# Substitutions in a minibinder against human FKBP3

The binder covered a pocket lined with aromatic and aliphatic side chains on the FKBP-type domain of human FKBP3, a peptidyl-prolyl cis-trans isomerase. Around the pocket lay a lysine-rich loop and a short helix bearing an aspartate.

Target sequence: GDVVHCWYTGTLQDGTVFDTNIQTSAKKKKNAKPLSFKVGVGKVIRGWDEALLTMSKGEKARLEIEPEWAYGKKGQPDAKIPPNAKLTFEVELVDID

Starting minibinder, 63 residues: QQQKEYAKEAKELEKELKKKYPKLFKKTHKAAKKGGMDALPDGDYPPSFLNMMQEYLEAMAQQ

This is the structural model for those sequences.
């Protein structure tokens, strides 16, 4: 149940970035801030819960998550994640509450 | 004057949530408004959705 704070970039196998909270200097965006959420309670895909529970504050990791621990056969149409998608995330854990 | 800025932010975030995450927003917004992020049903939510919902609820709370 701890609350974690992280930076991330998620990519599909073809290199397409489907989700990120890292601001690029070339684009006008809201000021970026780390994502905050309660870990280990099923709000995010299992691959994230398992990985973040084992990471230390300040750690950066590349997560390669098989579909069974991501969005499975269903995918996530809203996020444009197709069925059976293996996902890569670059994640930086900046704080744990 | 601050209430006007939060109302504008809430409206913009709602518009973006409906555009980017229409099914997820439809599924969750009533529960989230009543009980916050903890009231969302368990599910594998995209990280950007969680971030946008949190910002939306914060802006709504300031109205």
């Amino acid at each position: 149940g701890d609350v974690v704070h992280c930076w991330y970039t998620g990519t599909l196998q073809d290199g397409t970035v489907f989700d990120t909270n890292i601001q690029t200097s070339a684009k006008k965006k809201k000021n970026a801030k780390p994502l905050s959420f309660k870990v280990g309670v099923g709000k995010v895909i299992r691959g994230w819960d398992e990985a973040l529970l084992t990471m230390s504050k300040g750690e950066k990791a590349r997560l390669e998550i098989e579909p069974e621990w991501a969005y499975g056969k269903k995918g996530q149409p809203d996020a444009k994640i197709p069925p059976n998608a293996k996902l890569t995330f670059e994640v930086e854990l900046v704080d744990i509450d | 004057q601050q209430q006007k800025e939060y109302a504008k932010e809430a409206k913009e975030l709602e518009k973006e949530l409906k555009k980017k995450y229409p099914k997820l927003f439809k599924k969750t917004h009533k529960a989230a408004k009543k009980g916050g992020m903890d009231a969302l049903p368990d599910g594998d939510y995209p990280p950007s959705f969680l971030n946008m919902m949190q910002e939306y609820l914060e802006a709504m709370a300031q109205q």

All structures and binding outcomes described here came from computation, not from experiment. Each mutant was made from the baseline, the best design up to that point, and compared with it.

1. G43E, in the binder loop before helix 3, left predicted binding unchanged. The glycine had formed a backbone-to-backbone hydrogen bond with target G42, whereas the glutamate only grazed target G42, K43 and Q76. A new salt bridge from binder E9 to target K30 may have offset the lost bond. The baseline kept its glycine.

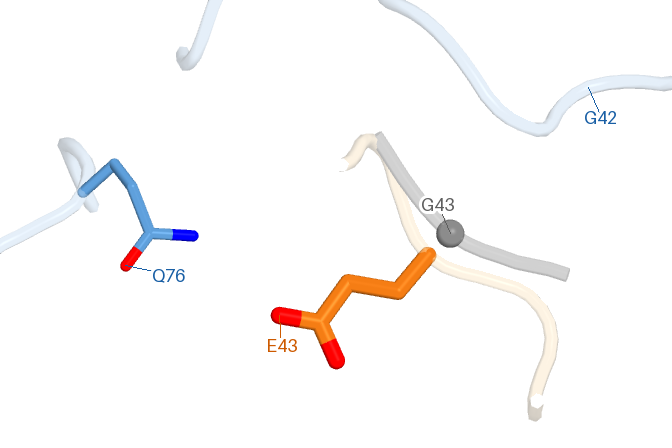
G43E near target G42 and Q76, with the old side chain gray, the new one orange and target residues blue. Only one of the repeated predictions is pictured each time, with dashes for its possible hydrogen bonds; only those that persist from model to model count as bonds in the text.

2. L24H, in binder helix 2, was predicted to be harmless. The leucine had rested against target D78 and made a backbone hydrogen bond to it; the histidine instead hydrogen-bonded to target Q76. One set of contacts apparently stood in for the other, and the substitution was not adopted.

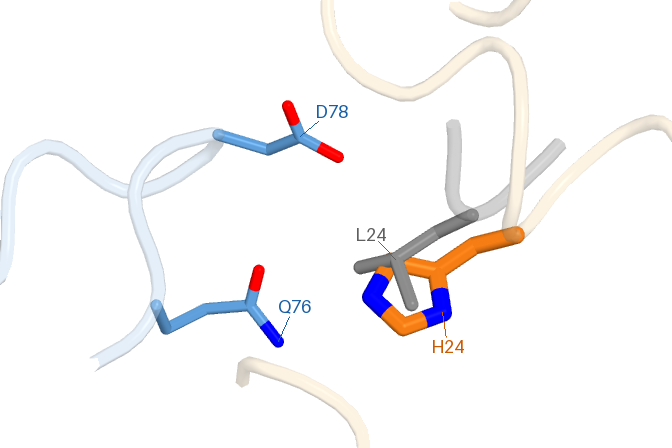
L24H with target Q76 and D78.

3. D44P, in the loop before helix 3, was a predicted gain. Like the aspartate, the proline lay against target V44, I45 and Y71. Binder Y45 acquired a backbone hydrogen bond to target Y71, although binder D42 lost its salt bridge with target K43. A nonpolar ring probably suited this hydrophobic patch better than a carboxylate, and it may also have stiffened the loop. D44P entered the baseline.

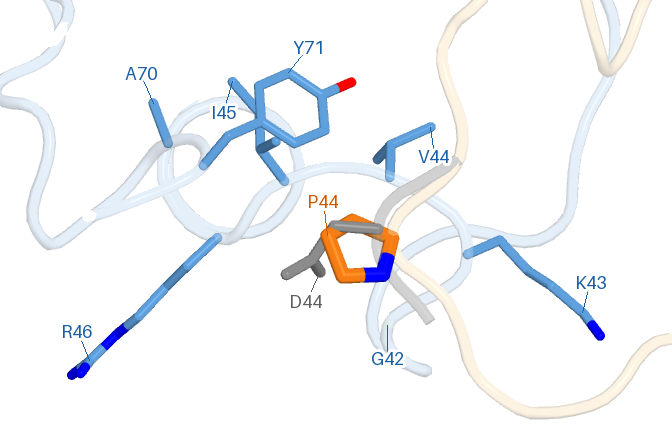
D44P beside target V44, I45, Y71 and their neighbors.

4. P47V, at the start of binder helix 3, brought a large predicted loss. The proline had nestled against target Y8, D19 and W48. The valine still reached W48 but otherwise met target L35, F37 and V44, while binder Y21 and P22 lost contact with target A79 and D78, respectively. Hydrophobicity alone seemed insufficient for this pocket, which may favor the shape of the proline ring. P47 was retained.

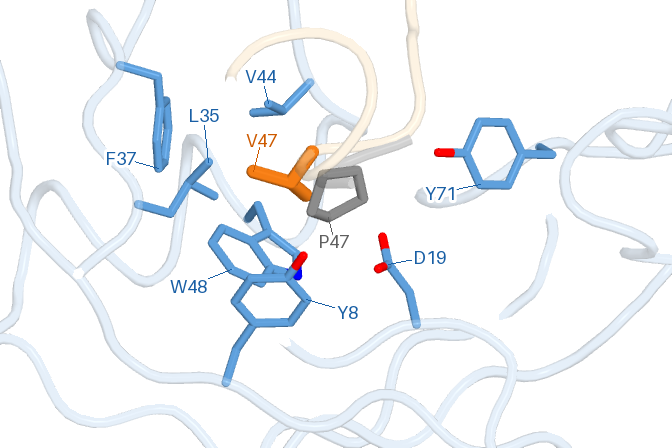
P47V among target Y8, D19, L35, F37, V44, W48 and Y71.

5. L24I was slightly superior by the score. The isoleucine preserved the leucine's packing against target Q76 and D78, along with the backbone hydrogen bond to D78, and binder P46 lost contact with target Q76. These contacts did not explain the small advantage. L24I was carried forward.

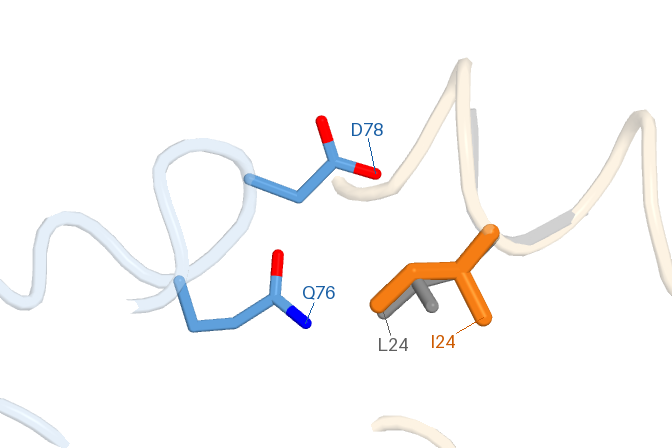
L24I with target Q76 and D78.

6. With K23R, in binder helix 2, predicted binding improved slightly. The arginine kept the lysine's packing and backbone hydrogen bond at target D78 and also lay against target P77. Its broader end may have covered this short helix better at the same charge. Elsewhere, binder E9 gained a salt bridge with target K30, while binder G43 lost its hydrogen bond to target G42. K23R joined the baseline.

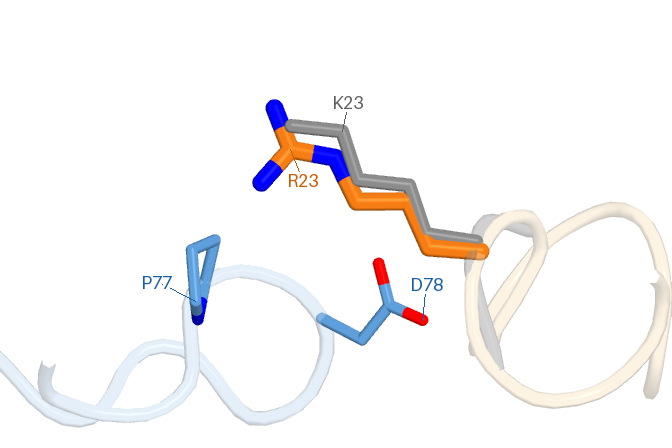
K23R alongside target P77 and D78.

7. S48G, in binder helix 3, made no appreciable difference to predicted binding. Both serine and glycine formed backbone hydrogen bonds to target Y8 and D19, which probably explained why the side chain could be spared. The serine stayed.

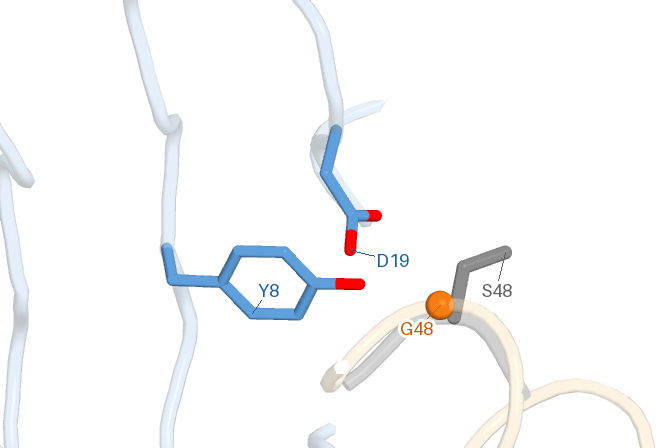
S48G with target Y8 and D19.

8. P46Y, just before binder helix 3, was predicted to be very harmful. The proline had touched target A79, but the mutant could not be placed reliably on the target, so its contacts were uninformative. A tyrosine may have been too bulky for the pocket's edge. The substitution was dropped.

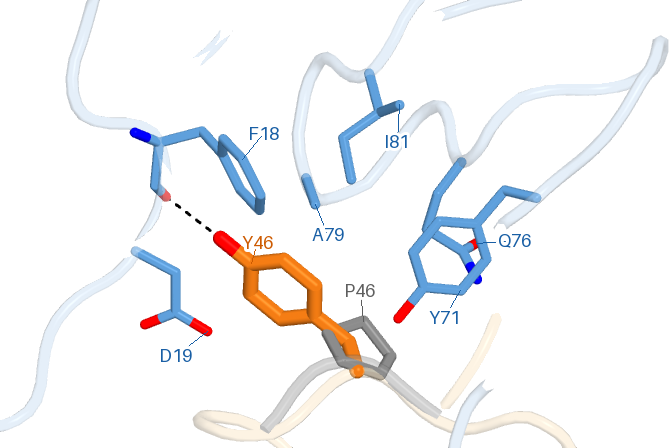
P46Y with target F18, D19, Y71, Q76, A79 and I81.

9. N51Q, in binder helix 3, was predicted to be helpful. The asparagine had scarcely reached target L35. The glutamine settled against it and hydrogen-bonded to target N21 and the backbone of target K33. The extra methylene probably brought the amide within range of these partners. Although the salt bridge from binder E9 to target K30 disappeared, this mutant became the baseline.

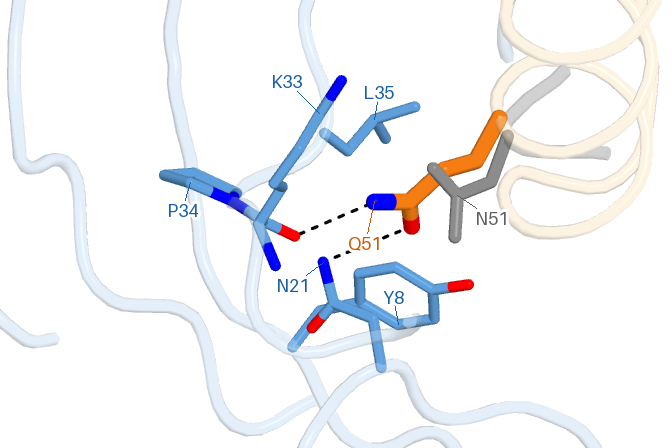
N51Q near target Y8, N21, K33, P34 and L35.

10. E55D, farther along binder helix 3, was level with the baseline by the score. The glutamate had only brushed target K30, while the aspartate formed a salt bridge with target K33. However, binder Q51 lost its hydrogen bond to target N21, possibly cancelling any benefit. E55 was kept.

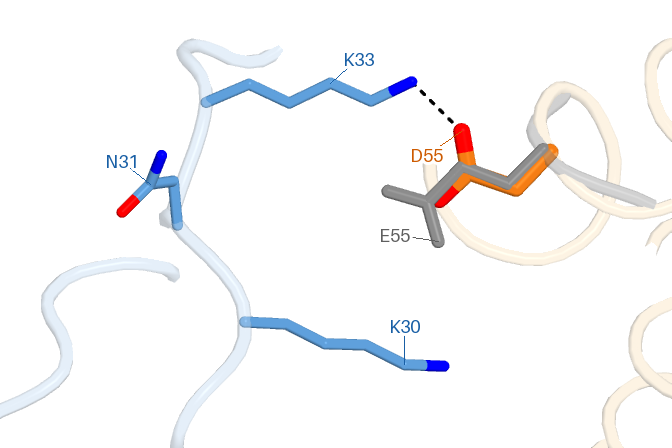
E55D near target K30, N31 and K33.

11. Predicted binding was unchanged by E12Q, in binder helix 1. Neither residue made lasting contact with the target. Binder E9 and E16 gained salt bridges with target K30 and K27, while binder E58 lost its bridge with target K33. Such exposed charge pairs often contribute little because water competes for them. The baseline remained as it was.

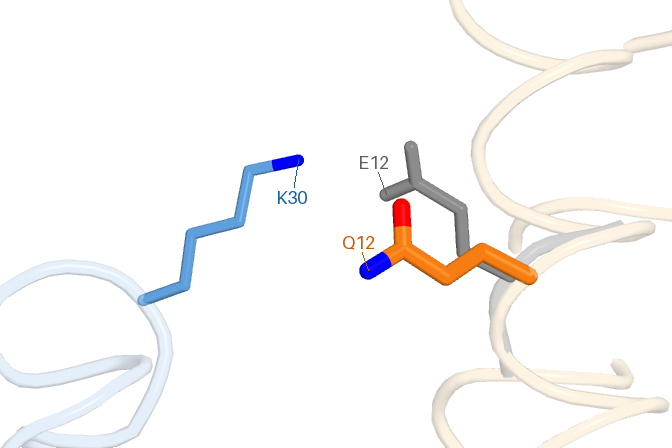
E12Q shown with target K30.

12. Y45E, in the loop before helix 3, greatly reduced predicted binding. The tyrosine had made backbone hydrogen bonds to target K43 and Y71; the mutant had no dependable bound arrangement. Glutamate has the same backbone groups, so the ring may have been supporting the loop's shape, or a negative charge may have been unwelcome near the pocket. Y45 stayed.

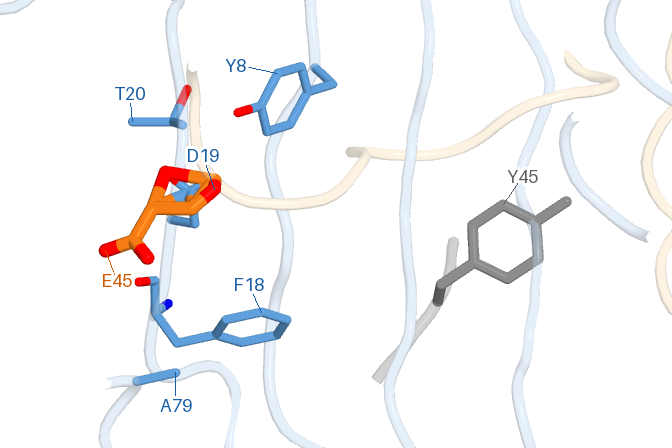
Y45E, with the old binder overlaid on the new pose, and target Y8, F18, D19, T20 and A79.

13. D38W, earlier in the same binder loop, was inferior by the score. The aspartate's salt bridge with target K38 gave way to tryptophan packing against that lysine, and binder E58 lost its bridge with target K33. New polar contacts elsewhere did not make up the difference, suggesting that a complementary charge suited this spot better than bulk. The mutant was set aside.

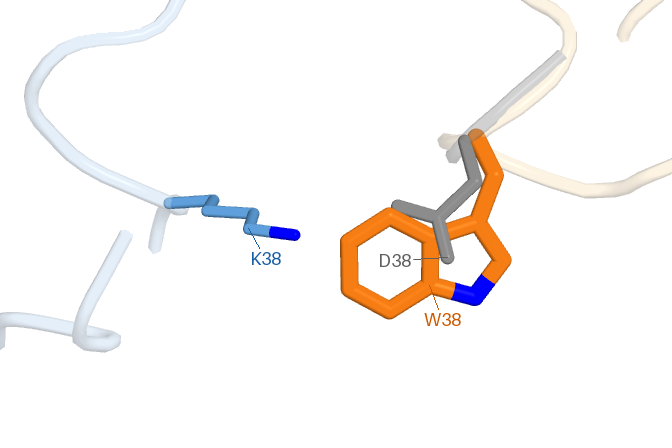
D38W beside target K38.

14. P46V was predicted to be harmless. The valine maintained the proline's contact with target A79 and also reached target Q76, while binder Y21 and L50 lost their packing against target A79 and K43, respectively. Together with P46Y, this suggested that compact size mattered more here than the proline ring itself. The baseline retained P46.

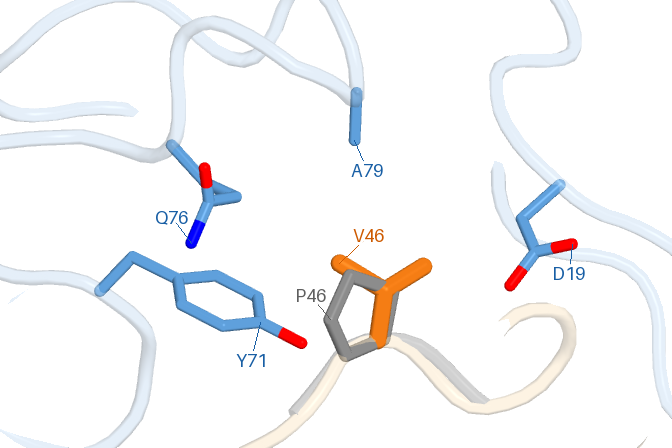
P46V with target D19, Y71, Q76 and A79.

15. P22K, at the start of binder helix 2, gave a predicted loss. The proline had pressed against target D78, whereas the lysine hardly met it despite their opposite charges. Salt bridges from binder E9 and E55 to target K30 did not compensate. Proline often fits the first turn of a helix well and may have positioned this segment. P22K was not kept.

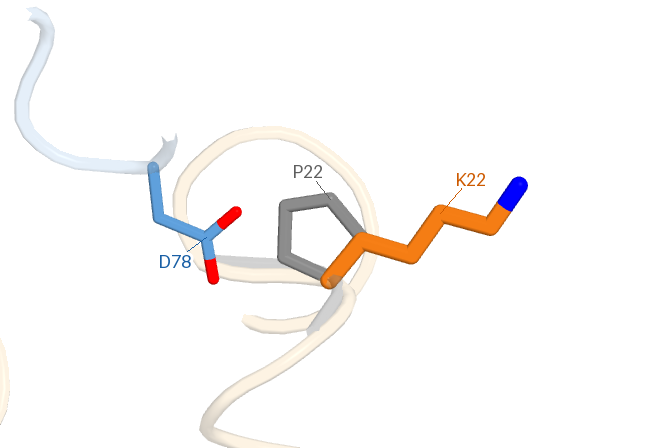
P22K with target D78.

The best design carried K23R+L24I+D44P+N51Q. Its predicted binding was far better than that of the starting design, and its interface was modelled with confidence.

Final sequence: QQQKEYAKEAKELEKELKKKYPRIFKKTHKAAKKGGMDALPDGPYPPSFLQMMQEYLEAMAQQ

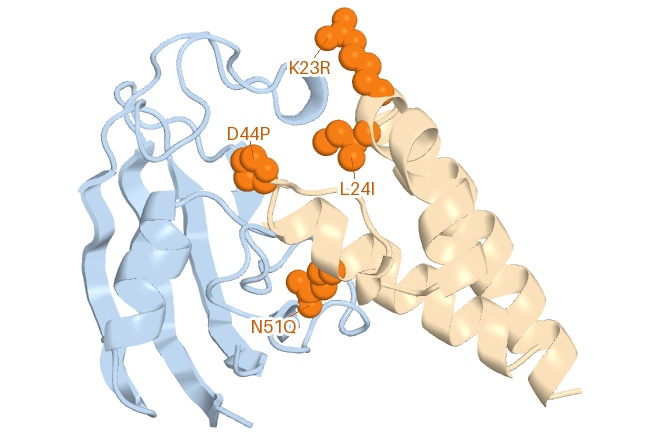
The whole final complex, with the target pale blue, the binder pale orange and side chains that differ from the start as orange spheres.

For this target, the predictions favored an interface centered on binder positions 44 to 48. They preferred proline at 44, against target V44, I45 and Y71, and proline at 47, against target Y8 and W48. Between these, tyrosine suited position 45, and a compact proline or valine suited 46. Position 48 bonded through the backbone and accepted serine or glycine.

Around that core, the predictions favored binder P22 and, by small margins, R23 and I24 along target Q76 to D78. Binder position 51 did better with an amide long enough to reach target N21 and K33, and position 38 with an acid facing target K38. They argued against valine at binder position 47, a bulky aromatic at 46 or 38, glutamate at 45 and lysine at 22. Extra salt bridges to the target's lysine-rich loop were no reliable sign of a predicted gain.